Client: A loop glutamate stands out among the valines and prolines of this site on a bacterial cupin.

The target sequence is MSGPLAAQEAKVTELLSKDLTNLPGKEGLMITVEYPPGSSDPIHRHKAHAFVYVLEGSVVMQVRGGKQVTLTPGQTFYEGPDDVHVVGRNASGTKPAKFVVFLVKDKGAPVVVPAQ

The starting minibinder is QAYSSRYMEAAWKFEKNPDGIREVIEDMKKNGFSKEEALRFFSFVYGDTPAYEEAKKIIKEVFSQ

Predicted structure:
């Protein structure tokens, strides 16, 4: 789904990270993801509990075995440590989309890993 | 600090390929990443793994040029 323009790539920004000291070995991580118009993610998973909140535009999200949903600002999505994220894309070919993700994960674990 | 999806996909592809990891790091430097930003990126995509240790070594080499 990459366009002919380099600026069409999804962008991930780390906002904050904290050790969750009352949950040994865990950390909280907050990021934003910006999808340029027409962009999509590869299939991936998180070894984490991930809580999504849409900030701008509209995104299509689906975990394997679950319902495909289209989300608009103020709406949420959840994916857990055993979920495979099979659809993550901007619903629009003309407007950007942006969402925040809060993750609870093991310290030292990668944030996103590939899946099939 | 914004991590583009092309860097993430490349890092996944080259996880066990030091030459590929070096190419990503060199491109990141060319595109204005600081040493610290490159370290955070590879911590983000690899976690505490041997691939991250290799990336740290290569980052040190590339950013000392």
């Amino acid at each position: 789904m990459s366009g002919p323009l380099a600026a069409q790539e999804a962008k991930v920004t780390e906002l904050l990270s904290k050790d969750l000291t009352n949950l040994p070995g865990k950390e909280g991580l907050m990021i934003t993801v910006e999808y340029p118009p027409g962009s999509s993610d590869p299939i991936h998973r998180h070894k984490a509990h991930a809580f999504v909140y849409v900030l701008e535009g509209s995104v299509v999200m689906q975990v394997r075995g679950g319902k495909q949903v289209t989300l608009t600002p103020g709406q949420t999505f959840y994916e857990g440590p055993d979920d495979v994220h099979v659809v993550g894309r901007n619903a629009s070919g003309t407007k950007p989309a942006k969402f925040v993700v809060f993750l609870v994960k093991d310290k030292g674990a990668p944030v996103v890993v590939p899946a099939q | 600090q914004a991590y583009s999806s092309r860097y993430m996909e490349a890092a996944w592809k080259f996880e066990k390929n030091p030459d590929g990891i070096r190419e990503v790091i060199e491109d990141m430097k060319k595109n204005g990443f600081s040493k610290e930003e490159a370290l955070r990126f590879f911590s983000f995509v690899y976690g505490d793994t041997p691939a991250y240790e290799e990336a740290k070594k290569i980052i040190k080499e590339v950013f000392s040029q």

Consultant: All structures and binding effects here are computed, so they await confirmation by experiment.

Client: Should F44I/V45F be avoided in the binder?

Consultant: Yes, predicted binding drops. Binder Phe44 rests against target Val12, Ile31 and Val111, while its helix neighbour Val45 only grazes the target. The candidate has no reliable pose, perhaps because isoleucine cannot cover the ring's hydrophobic patch.

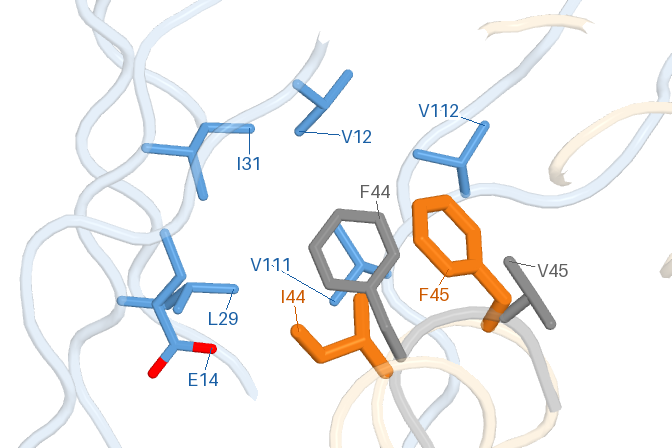
F44I/V45F near target Val12, Ile31 and Val111, with old side chains gray, new ones orange and target residues blue. Throughout, dashed lines are the polar contacts of just the one model drawn; the description keeps to bonds found in a majority of the models.

Client: Does Q1F/E9D help or hurt?

Consultant: Neither, by prediction, so the starting design stays. Binder Phe1 gains packing and a backbone hydrogen bond with target Val12, but the shorter Asp9 hardly reaches target Pro42. The effects may cancel.

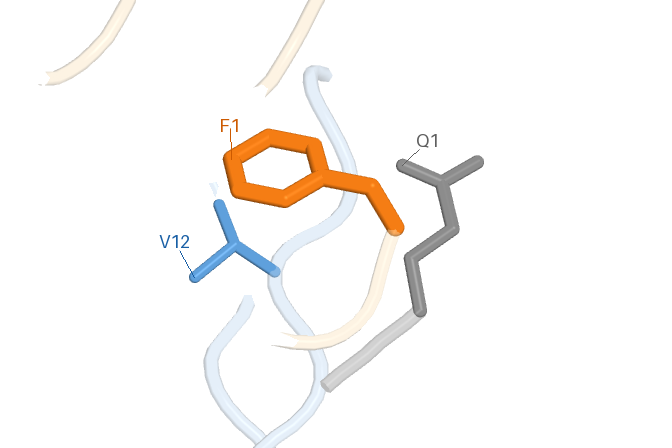
Q1F beside target Val12, with the old binder laid onto the new pose.

Client: Is Q1F/A2S harmful or helpful?

Consultant: Helpful, the predictions say, making this the best design so far. Binder Phe1 bonds backbone to backbone with target Glu14, which glutamine only brushes. Binder Ser2 keeps alanine's contact with target Lys11 and adds packing and a hydrogen bond with Thr13, plausibly through its small hydroxyl. Elsewhere, binder Arg40 gains a salt bridge to target Glu14.

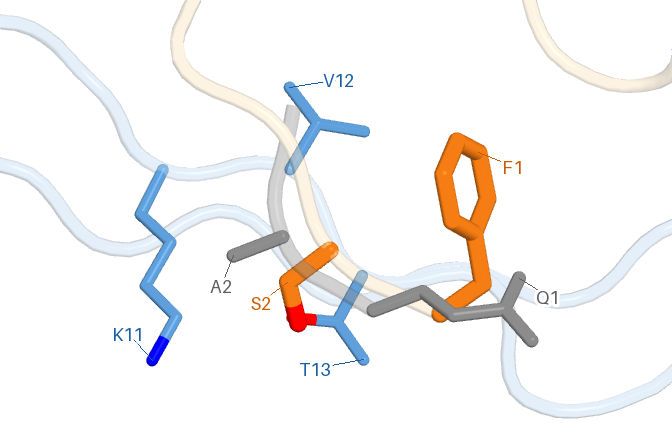
Q1F/A2S beside target Lys11, Val12 and Thr13.

Client: Building on that, should S4Y/G47D be avoided?

Consultant: Yes, predicted binding drops sharply. Binder Ser4 hydrogen-bonds to target Glu9, and binder Gly47 skims the target's Gly108 to Pro110 loop. Larger side chains may not fit, though the candidate gives no dependable pose to check.

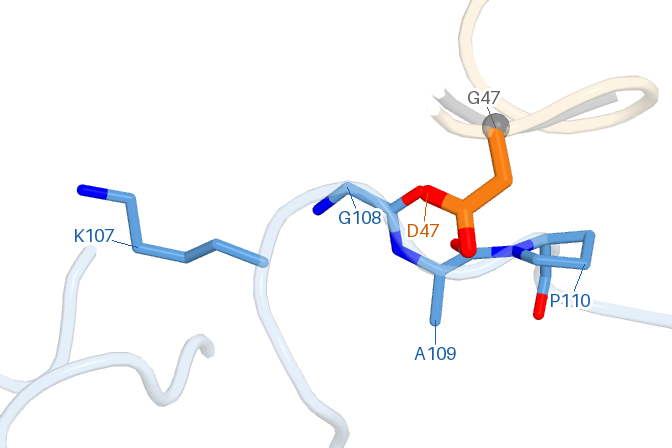
G47D laid onto the earlier pose, near target Gly108, Ala109 and Pro110.

Client: Does F1Q/D48A help or hurt?

Consultant: It is expected to hurt. Binder Phe1 and Asp48 make backbone bonds to target Glu14 and Gly108, respectively. The replacements could in principle keep those, so the contacts don't explain why the placement becomes uncertain.

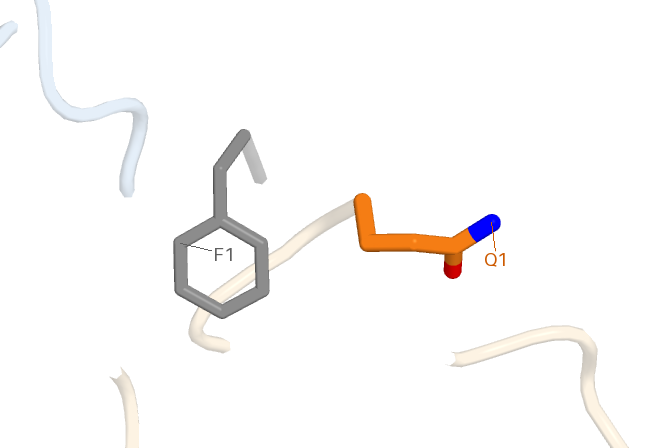
F1Q laid onto the earlier pose, with no target residue close enough to draw.

Client: Is S5F/E9G harmful or helpful?

Consultant: Harmful, as modelled, with no convincing pose. Binder Ser5 hydrogen-bonds to the backbone of target Ala10, and binder Glu9 leans on target Pro42. Phenylalanine lacks the hydroxyl, and glycine may loosen the first helix.

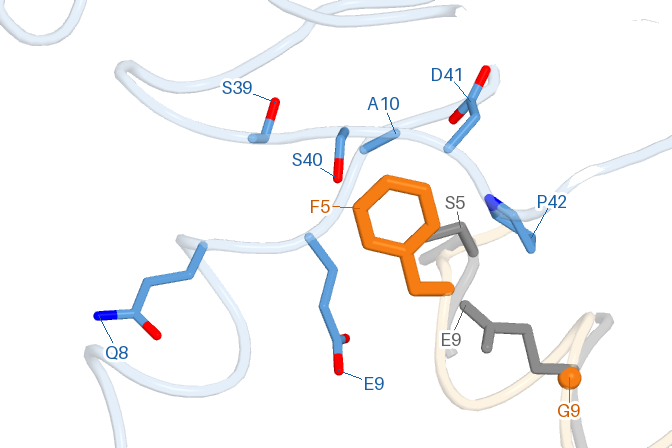
S5F/E9G laid onto the earlier pose, near target Glu9, Ala10 and Pro42.

Client: Should W12L/D48N be avoided?

Consultant: Yes, computed binding falls steeply. Binder Trp12 spans target Pro42, Val112, Val113 and Pro114, a surface probably too broad for leucine. The candidate has no settled position, and altering binder Asp48, against target Gly108, may contribute.

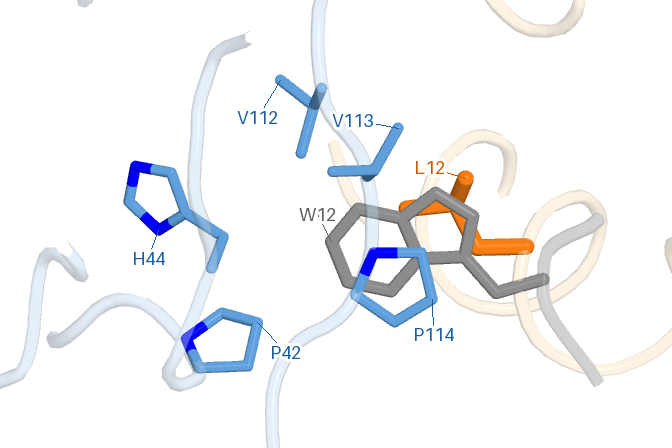
W12L among target Pro42, His44, Val112, Val113 and Pro114.

Client: Does S2L/W12L help or hurt?

Consultant: It hurts badly in the prediction, again leaving the pose unresolved. Binder Leu2 has no hydroxyl to offer target Thr13. Two large losses sharing W12L suggest the ring matters, although neither isolates it.

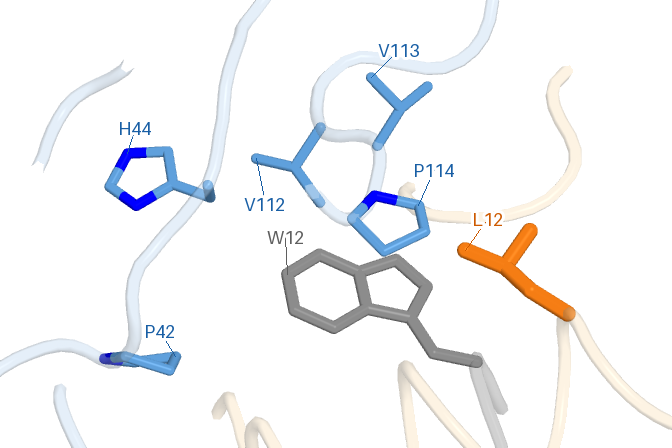
W12L facing target Pro42 and Val112 to Pro114.

Client: Is R6Y/G47N harmful or helpful?

Consultant: Harmful, by prediction, and no trustworthy pose emerges. Tyrosine cannot reproduce binder Arg6's salt bridge to target Glu9, but the cause could equally be the binder's loop losing its flexible Gly47.

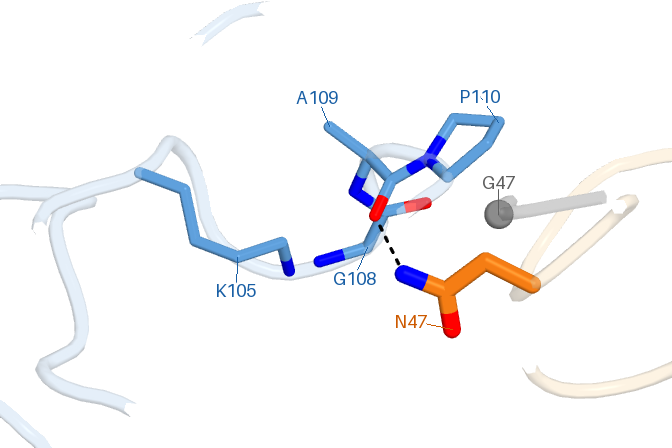
G47N near target Gly108, Ala109 and Pro110.

Client: Should F1T/S2A be avoided?

Consultant: Yes, modelled binding weakens. Binder Thr1 loses the backbone bond to target Glu14, and binder Ala2 loses the hydrogen bond to target Thr13. Both now just brush the target strand, suggesting a looser terminus.

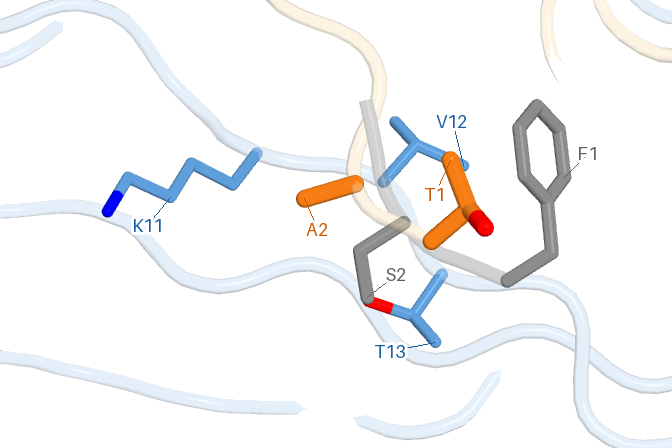
F1T/S2A beside target Lys11, Val12 and Thr13.

Client: Does V45I/Y46H help or hurt?

Consultant: It is predicted to hurt. Both binder positions touch target Pro110 only lightly, before and after, yet the pose shifts. Binder Phe1 bonds to target Val12 instead of Glu14, and binder Ser2 loses its bond to target Thr13. That slipped strand pairing may be the cost.

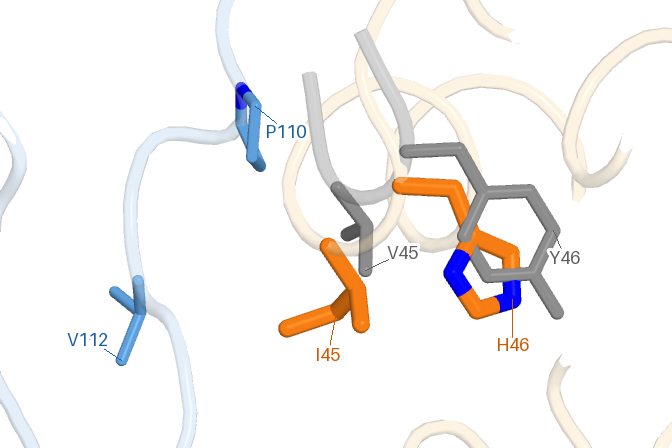
V45I/Y46H near target Pro110 and Val112.

Client: Is Y3R/F44H harmful or helpful?

Consultant: Harmful, going by the computation. Binder Tyr3 lies against target Val12, and binder Phe44 against target Leu29, Ile31 and Val111. More polar replacements probably suit these greasy surfaces poorly, though the new pose is too uncertain to tell.

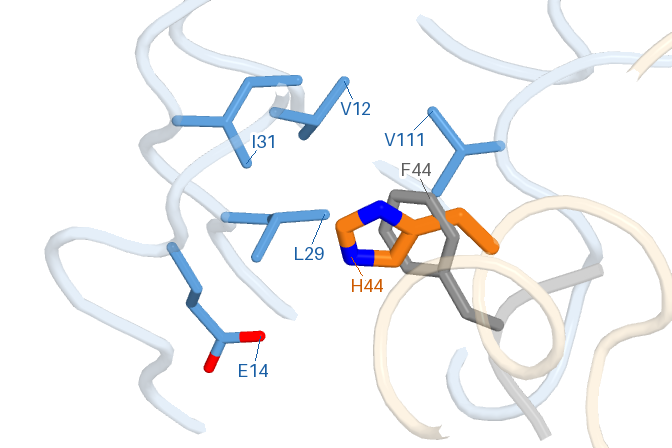
F44H among target Val12, Leu29, Ile31 and Val111.

Client: Should R6M/V45A be avoided?

Consultant: No, it greatly boosts predicted binding and becomes the best design so far. Binder Met6 still rests on target Glu9, without arginine's salt bridge, and binder Ala45 grazes target Pro110 and Val112 as valine does. Binder Trp12 gains a hydrogen bond to the backbone of target Val112. Alanine may let the helix settle, but the contacts don't explain so large a gain.

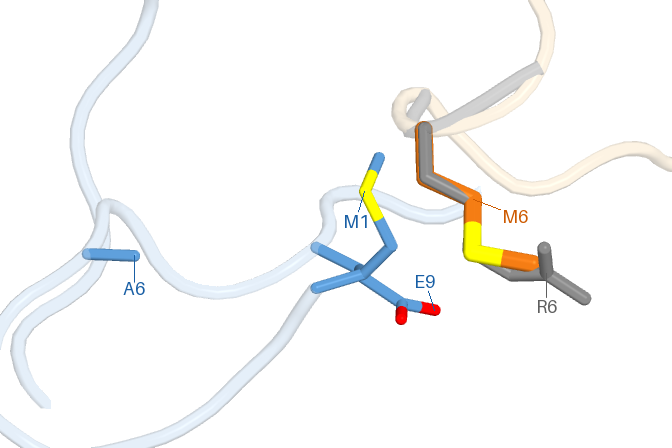
R6M near target Met1, Ala6 and Glu9.

Client: On that design, does E9K/Y52K help or hurt?

Consultant: It helps predicted binding, and both changes carry forward. Binder Lys9 keeps the contact with target Pro42 and adds a salt bridge to target Glu9, plausibly turning repulsion into attraction. Binder position 52 has no lasting target contact either way, though an indirect effect is possible.

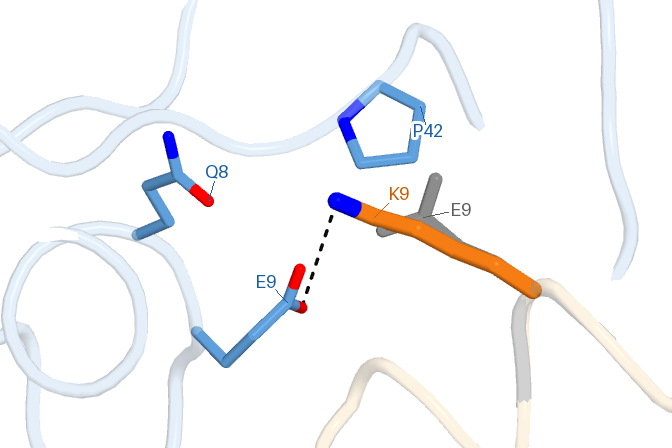
E9K near target Gln8, Glu9 and Pro42.

Client: Is S43V/F44I harmful or helpful?

Consultant: Very harmful, as modelled. Binder Ser43 scarcely meets the target, whereas Phe44 now covers target Glu14, Leu29 and Val111. As with the earlier F44I candidate, no reliable pose appears. The missing ring is a likely cause, but two beta-branched residues could also strain the helix.

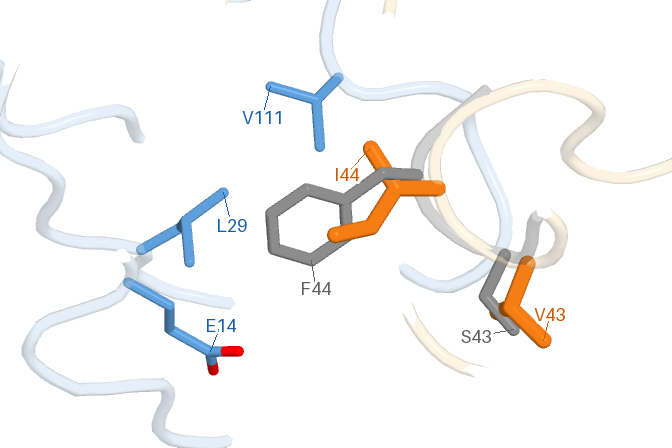
S43V/F44I laid onto the earlier pose, near target Glu14, Leu29 and Val111.

Client: Should S2I/K9R be avoided?

Consultant: Yes, expected binding plunges. Binder Ile2 still touches target Lys11 and Thr13 but loses serine's hydrogen bond. Binder Arg9 keeps the salt bridge but leaves target Pro42. Either loss could be responsible.

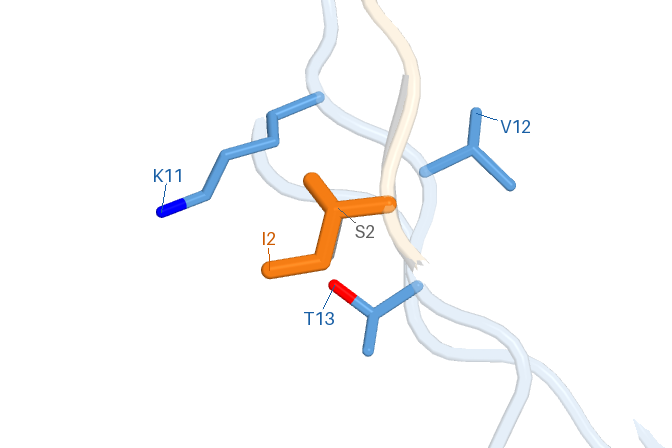
S2I beside target Lys11, Val12 and Thr13.

Client: Which design is best overall?

Consultant: The one carrying Q1F/A2S/R6M/E9K/V45A/Y52K, predicted to bind far better than the start, with a confidently modelled interface.

Its sequence is FSYSSMYMKAAWKFEKNPDGIREVIEDMKKNGFSKEEALRFFSFAYGDTPAKEEAKKIIKEVFSQ

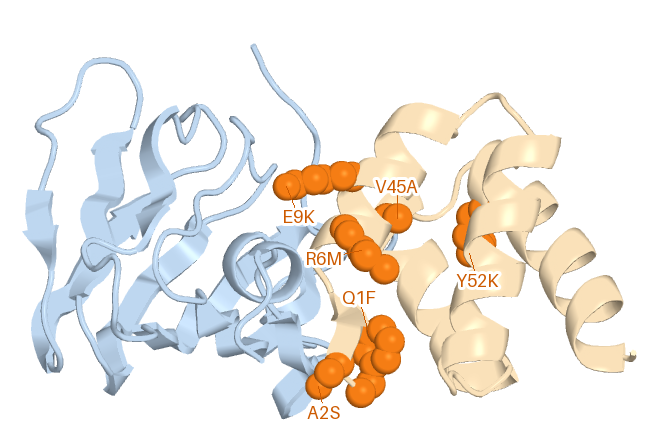
The final complex, with the target pale blue, the binder pale orange and side chains that differ from the start as orange spheres.

Client: What does this target want from a binder?

Consultant: The predictions favor backbone bonds from binder Phe1, Tyr3 and Ser5 to target Glu14, Val12 and Ala10, with a small hydroxyl at binder position 2 for target Thr13. They favor large hydrophobic rings too: binder Trp12 across target Pro42 and Val112 to Pro114, and binder Phe44 on target Leu29 and Val111. Around target Glu9, they prefer binder Met6 and Lys9, while binder Arg40 pairs with target Glu14 and binder Asp48 holds target Gly108.

Because the changes come in pairs, each preference is an inference. On that basis, avoid shrinking the rings at binder positions 12 and 44, putting bulky residues in place of serines 2, 4 and 5, or enlarging positions 45 and 47 beside the target's Pro110 loop.